Researcher: The target is a virion morphogenesis protein from Gammaproteobacteria, possibly just one domain of it: MSGALIELDRADWARFQRILDRLIDAKPRDLLEQLVGGVEGQTRERIAHTKESPTGGPWPQWSGRYARTRHRGQALLQSEGDLVDSITGEVESDRAEVGSNLVYAATHQFGDADRNIPARPYLGLSAENVDALESLTEHWAEALIHGS

The starting design is this 82-residue minibinder: QDKESRRRIGWYSGQIVIAELIARAFYKVTKDNEELEEKLQEAYDELEEASEDEELDYEEFREQLKEFKEQTEEAYEELLER

The two are predicted to dock like this:
Amino acid sequence: MSGALIELDRADWARFQRILDRLIDAKPRDLLEQLVGGVEGQTRERIAHTKESPTGGPWPQWSGRYARTRHRGQALLQSEGDLVDSITGEVESDRAEVGSNLVYAATHQFGDADRNIPARPYLGLSAENVDALESLTEHWAEALIHGS
Amino acid sequence: QDKESRRRIGWYSGQIVIAELIARAFYKVTKDNEELEEKLQEAYDELEEASEDEELDYEEFREQLKEFKEQTEEAYEELLER
């Protein structure tokens, strides 16, 4: 009873130890580069779907009057393509960021109460967006333990 | 601190998936050995708690993995001595 069963348990134990070693040696940069690409695409799609019109439309949850208080309202709407094109990601050792360097982009993301500019987040993730990123992560991790 | 003009992507999703793979491997190796499971449960719970900490960076989580591995080796050797 003990001999053959114990040896099978030892093989499972050795595999368990090897799995831990591979996960300890994982390099997050490869995963983060894939995640950045996913989030960039998801963010560009959100911007394209959340604006209604250049002159009259706010984001859907409030009136359009606040959209034009402290910046070039018409130019902002004409620069929607510039905002989409400005979405970029940067990867560092174990973290990454996706966003825009355009000045008005931060104002729209967070709003500005002093200028009566409501927040219109474009950096949020839907549940479906999160599921897609989780799938990328799962495939990356499975490849680590199967030696691919 | 509180102003994020950019979406931060930490390696946290990697932590969660790594923890899931470890959970499956841990179950497979302990399912028929209650004494081994009992000896390792606290170490496993600590690793699982670390995996849920979004504030850990990669090196901090990696140290938790190494500590878990060492604890598993110690527990296994203790069982072999009995």

How does it sit?

Modeller: These structures and outcomes all come from computation, not experiment. The binder's short strand pairs with target A96 and V98, setting binder I9 against target L35, V36 and V39. Its first helix lies across target F16, L20, L23 and the stretch from T137 to I145. Its third helix runs along the target from W13 to P28.

Researcher: Taking that as the incumbent, K3I with I22V: keep or toss, binding-wise?

Modeller: Either; predicted binding is unaffected, so the incumbent stays. Binder I3 only grazes target F110. The shorter V22 gives up target L23 but keeps L20, apparently at little cost.

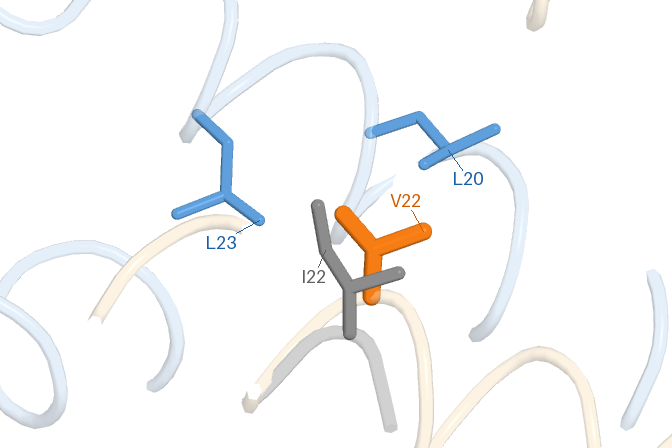
I22V beside target L20 and L23, with the old side chain gray, the new one orange and target residues blue. Throughout, dashed lines are the polar contacts of just the one model drawn; a bond that most other predictions lack is treated as absent in the text.

Researcher: Is complex formation favoured or disfavoured by R6K, E20F and F68L?

Modeller: Disfavoured, in the prediction. Binder R6 lies along target E97, V98 and G99, with a salt bridge to E97 and a hydrogen bond to N101; lysine keeps neither bond. Binder L68 loses target F16, and F20 removes a like-charge pairing with target E138 but finds no partner. Either loss could explain the decline.

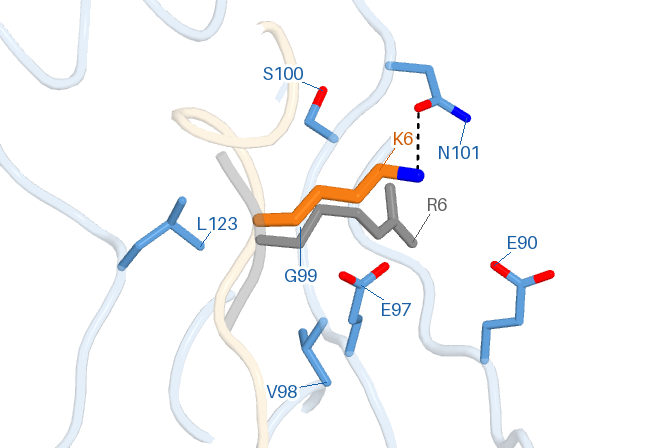
R6K near target E97, V98, G99 and N101.

Researcher: Is the E4R, F68Y design worse at binding than the incumbent?

Modeller: No, they're predicted to be comparable. Binder R4 rests on target F110 as glutamate does, and Y68 keeps an aromatic ring against target F16 and L20.

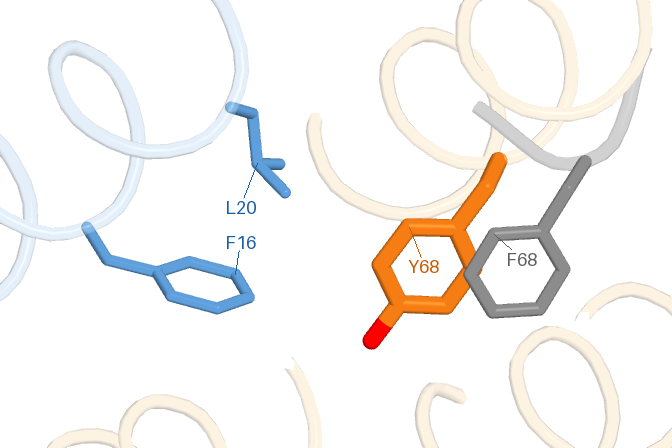
F68Y with target F16 and L20.

Researcher: Are R6S, R7Y and G10K together an improvement?

Modeller: No, the design is predicted to be on par, though its pose shifts. Binder S6 loses arginine's bonds. Y7 exchanges the backbone pairing with target V98 for contact with target A106, Q109, F110 and L123, while binder K10 sits near like-charged target R95. New contacts may offset the losses.

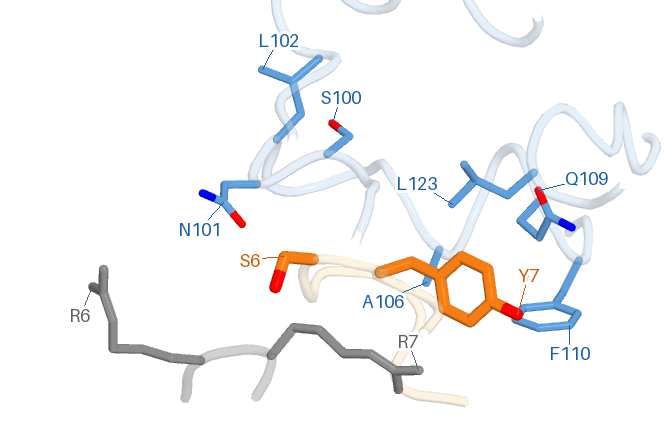
R7Y and R6S near target N101, A106, F110 and L123, with the old binder laid onto the new pose.

Researcher: S13M with A25E: keep or toss?

Modeller: Keep; predicted binding improves, making this the incumbent. In the binder's first helix, serine scarcely reaches the target, whereas methionine's long nonpolar chain lies against target L133, E134 and T137. Binder E25 retains alanine's contact with target F16, adding I19 and a salt bridge to R15. Either substitution, or both, could be responsible.

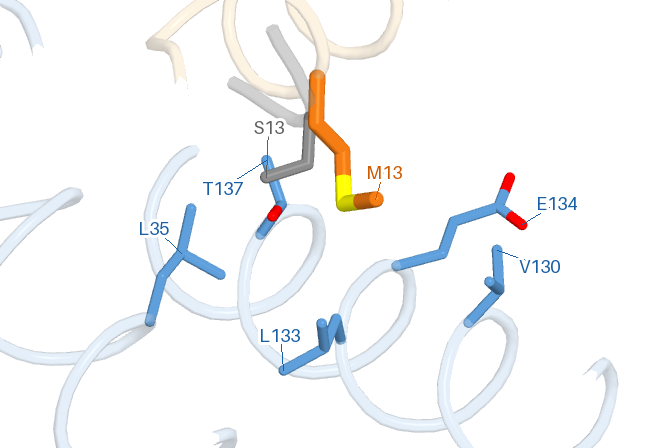
S13M among target L133, E134 and T137.

Researcher: Do I18V and F26L favour or disfavour the complex?

Modeller: Neither; modelled formation is unaffected. Binder V18 still meets target L23 and W140, and L26 still meets target F16. Smaller hydrophobic side chains seem sufficient at both first-helix positions.

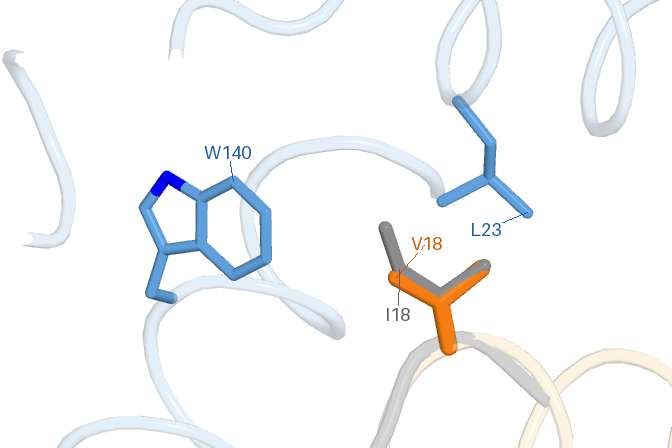
I18V with target L23 and W140.

Researcher: Is binding worse with I9L, L21K and D57S?

Modeller: No, it's expected to be comparable. Binder L9 keeps isoleucine's hydrophobic partners and its backbone bond to target A96. K21 preserves leucine's contacts with target A141 and I145 and adds salt bridges to E138 and E142, without a net gain. Loop position 57 remains peripheral.

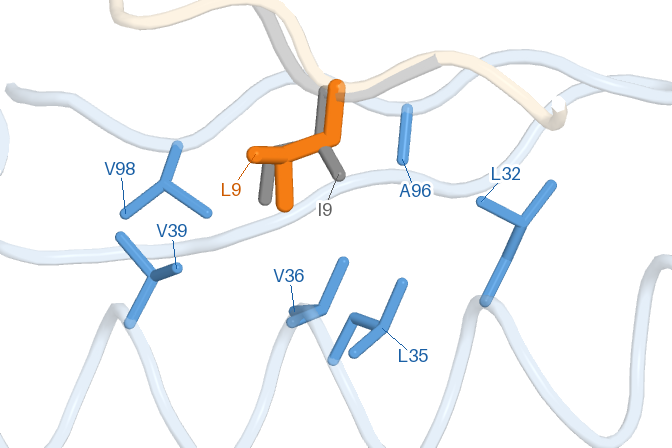
I9L among target L35, V36, V39 and A96.

Researcher: Is Y58N with L79V an improvement?

Modeller: No, it's on par by prediction. In the binder's third helix, N58 loses tyrosine's hydrogen bonds to the backbone of target I24 and A26, but keeps P28 and forms a backbone bond with D94. Binder R62 picks up target A26, perhaps compensating. Binder V79 lets go of target L5.

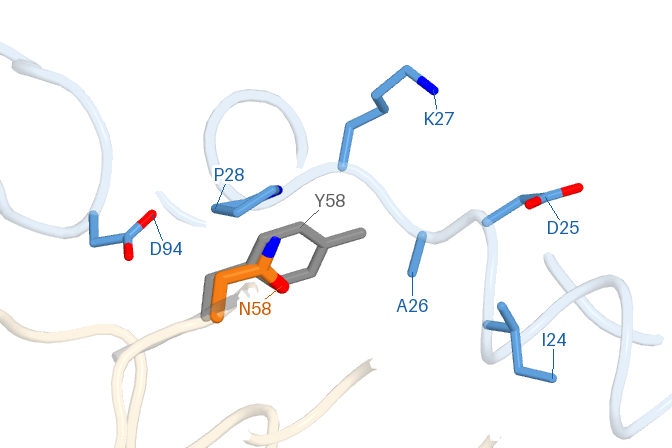
Y58N near target I24, A26, P28 and D94.

Researcher: Keep or toss F26S with V29L?

Modeller: Either; computed binding is unaffected. Even serine at binder position 26 touches target F16, suggesting the ring is dispensable. The longer binder L29 adds target D12 to valine's partners, W13 and F16.

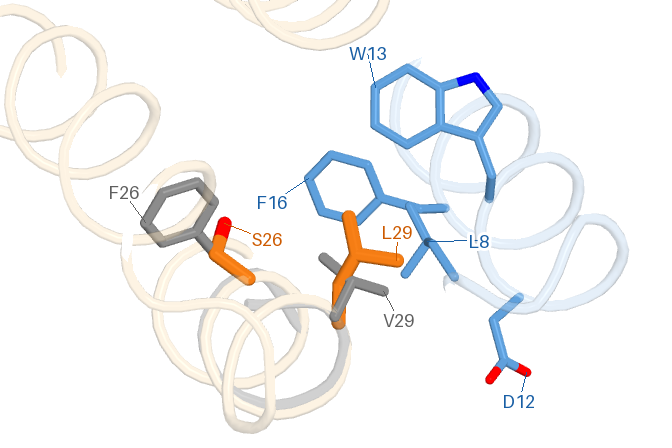
V29L and F26S near target D12, W13 and F16.

Researcher: Is formation favoured or disfavoured by V29T and K66Y?

Modeller: Neither, according to the prediction. The more polar binder T29 keeps target F16 but loses W13, which binder L40 now reaches, possibly filling in. Binder Y66 leans on target I24 just as lysine does.

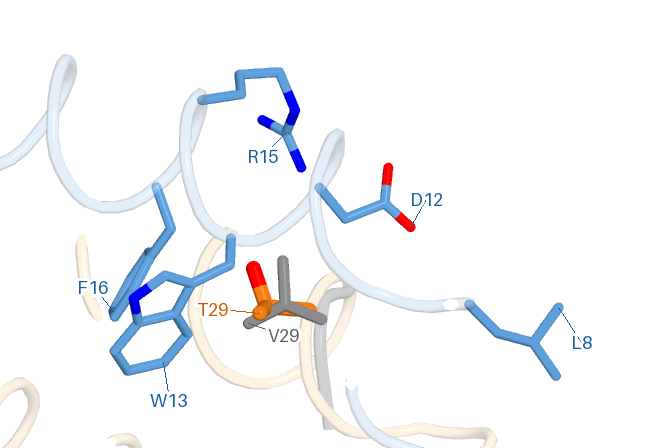
V29T near target W13 and F16.

Researcher: Does the Q1N, V17K, E73A design bind worse?

Modeller: No, predicted binding is comparable. Binder K17 keeps valine's contacts with target T137 and E138 and extends to E134, but forms no salt bridge despite those acidic neighbours. Binder positions 1 and 73 contribute little contact either way.

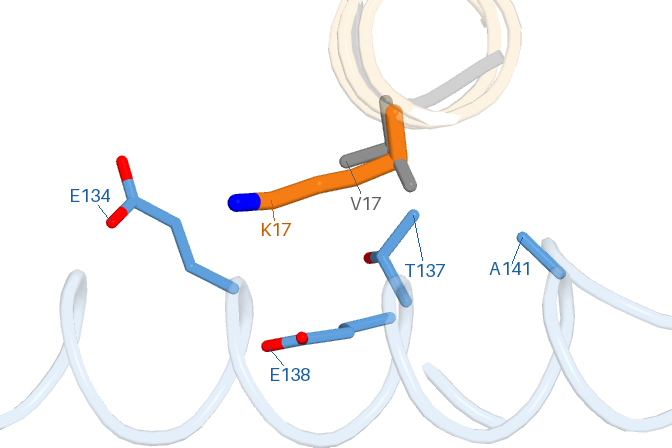
V17K beside target E134, T137 and E138.

Researcher: Do Q1L, R8W and Y58D improve on the incumbent?

Modeller: No, they're modelled as on par. Binder L1 gains target A106. On the strand, W8 trades a salt bridge with target E97 for ring contact along R95, A96 and E97. Binder D58 loses tyrosine's hydrogen bonds and sits beside like-charged target D94, though its backbone bonds to that residue. These effects may cancel.

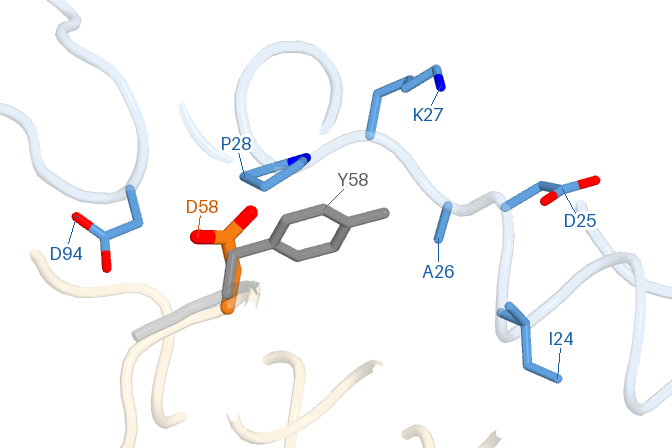
Y58D near target I24, A26, P28 and D94.

Researcher: L36K with L79M: keep or toss?

Modeller: Either; binding is predicted to be unaffected. In the binder's second helix, K36 moves from target W13 to I6, and binder L40 takes over at W13. Binder M79 loses target L5 and only brushes I6 and L8.

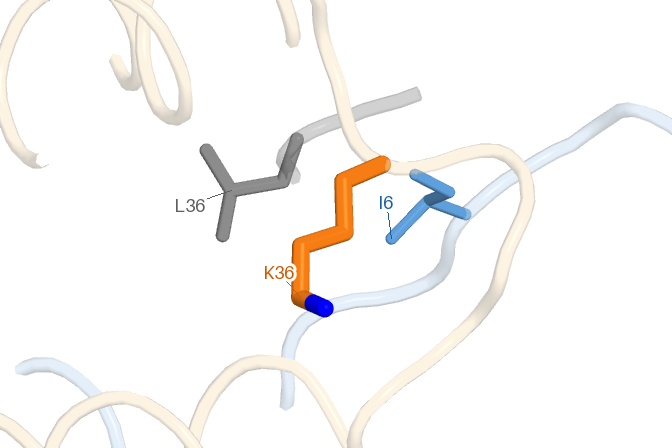
L36K near target I6, with the old binder laid onto the new pose.

Researcher: Is the complex favoured or disfavoured by L65Y, Y76E and L79M?

Modeller: Neither, in the model. Binder Y65 keeps target L23 and I24 and adds a hydrogen bond to the backbone of L20. Binder E76 hydrogen-bonds to target W13 but loses L5 and L8, and M79 has no lasting partner. New polar bonds may balance the lost nonpolar contact.

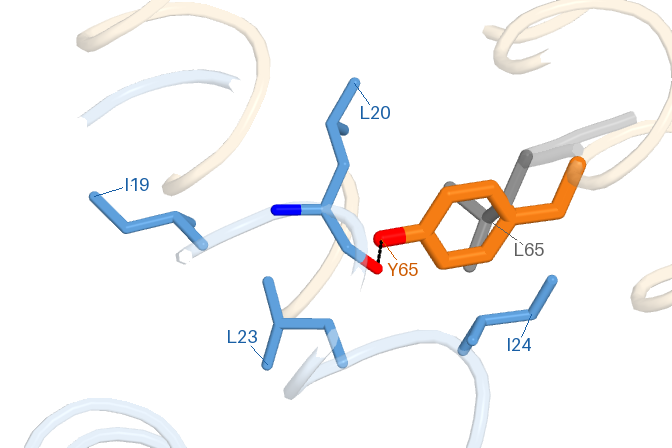
L65Y beside target L20, L23 and I24.

Researcher: Is the Q1H, M13N, L65V design worse than the incumbent?

Modeller: Yes, it's predicted to bind worse. Short, polar N13 loses methionine's hold on target L133 and E134 and hardly reaches T137. Binder V65 keeps target I24 but loses L23, while position 1 stays out of contact. Position 13 plausibly needs a long nonpolar side chain, though L65V may share the blame.

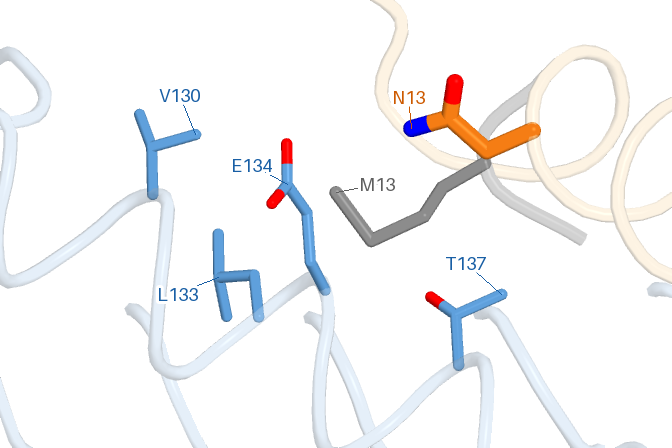
M13N near target L133, E134 and T137.

Researcher: Are E4A, L21I and R24K an improvement?

Modeller: No, expect binding on par. Binder I21 preserves the contacts with target A141 and I145. Binder A4 leaves target F110, and K24 loses arginine's salt bridge to target E142, so neither interaction appears essential.

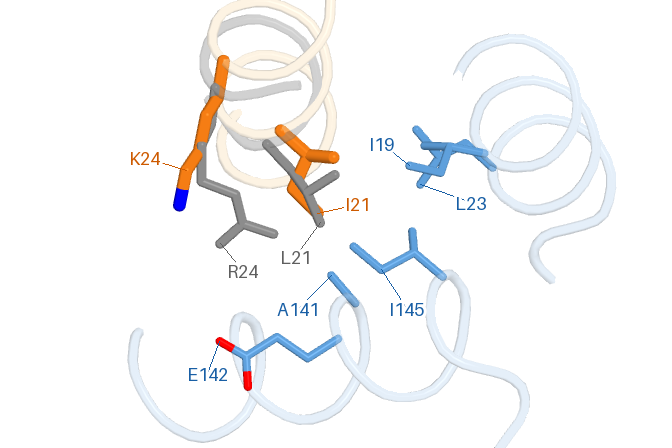
L21I and R24K near target A141, E142 and I145.

Researcher: Keep or toss R8E with D57S?

Modeller: Either; modelled binding is unaffected. Binder R8 pairs with target E97 while sitting near like-charged R95; glutamate pairs with R95 instead. With both charges on offer, this looks like an even exchange. Binder S57, like aspartate, just skims target D94.

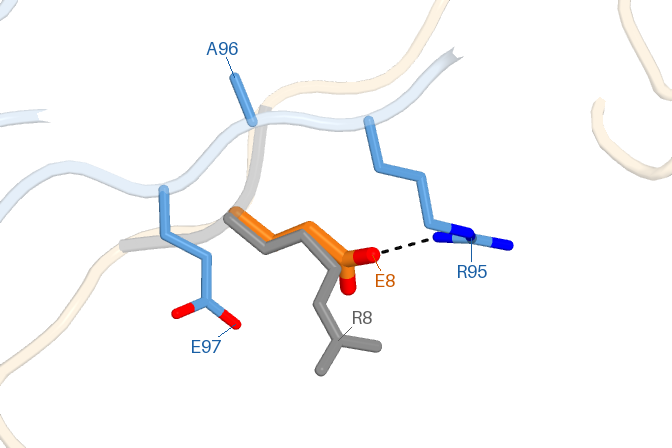
R8E beside target R95, A96 and E97.

Researcher: Is complex formation favoured or disfavoured by R7L, V29L and E73Q?

Modeller: Favoured, by prediction, so this becomes the incumbent. Binder L7 preserves the backbone pairing with target V98 and adds nonpolar contact with G124 and L125. Binder L29 again reaches target D12. Binder Q73 hydrogen-bonds to target Q17, which glutamate hardly touches, although binder K69 loses its own bond there. V29L brings no gain alongside F26S, which hints at the other substitutions, but none is isolated.

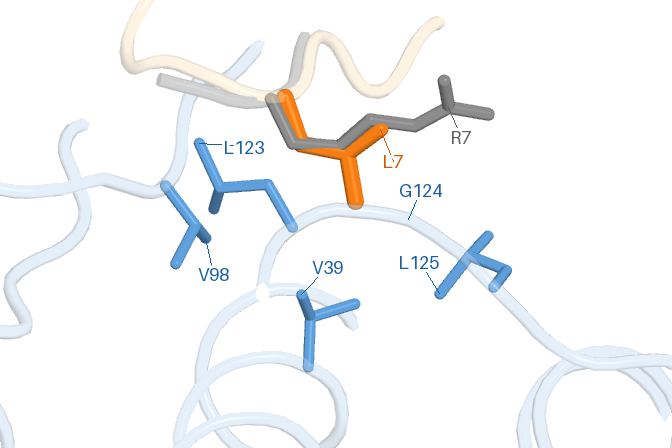
R7L near target V98, G124 and L125.

Researcher: Which design is best overall?

Modeller: That one, carrying R7L, S13M, A25E, V29L and E73Q. It is predicted to bind better than the start, with a confidently modelled interface: QDKESRLRIGWYMGQIVIAELIAREFYKLTKDNEELEEKLQEAYDELEEASEDEELDYEEFREQLKEFKEQTQEAYEELLER

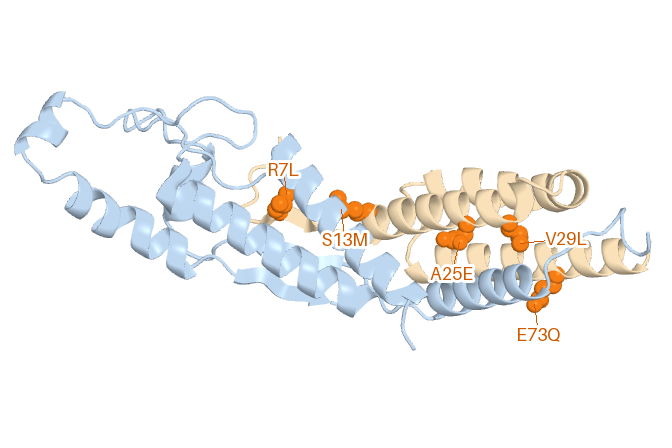
The whole final complex, target pale blue and binder pale orange, with side chains that differ from the start as orange spheres.

Researcher: What does this target want from a binder?

Modeller: The predictions favour a strand paired with target A96 and V98, with isoleucine or leucine at binder position 9 against target L35, V36 and V39, and leucine at 7 reaching target L125. In the first helix, they favour methionine at 13 against target L133 to T137, hydrophobic residues at 18 and 22 by target L23, and glutamate at 25 and leucine at 29 around target F16. In the third helix, they favour an aromatic ring at 68 over target F16 and L20, leucine or tyrosine at 65 by target L23 and I24, and glutamine at 73 facing target Q17.

They argue against a short polar residue at 13, shrinking 65 or 68, and lysine replacing arginine at 6, although these preferences all rest on combined substitutions. Binder positions 4, 8, 26, 57, 58 and 79 look permissive, and extra salt bridges do not reliably improve predicted binding.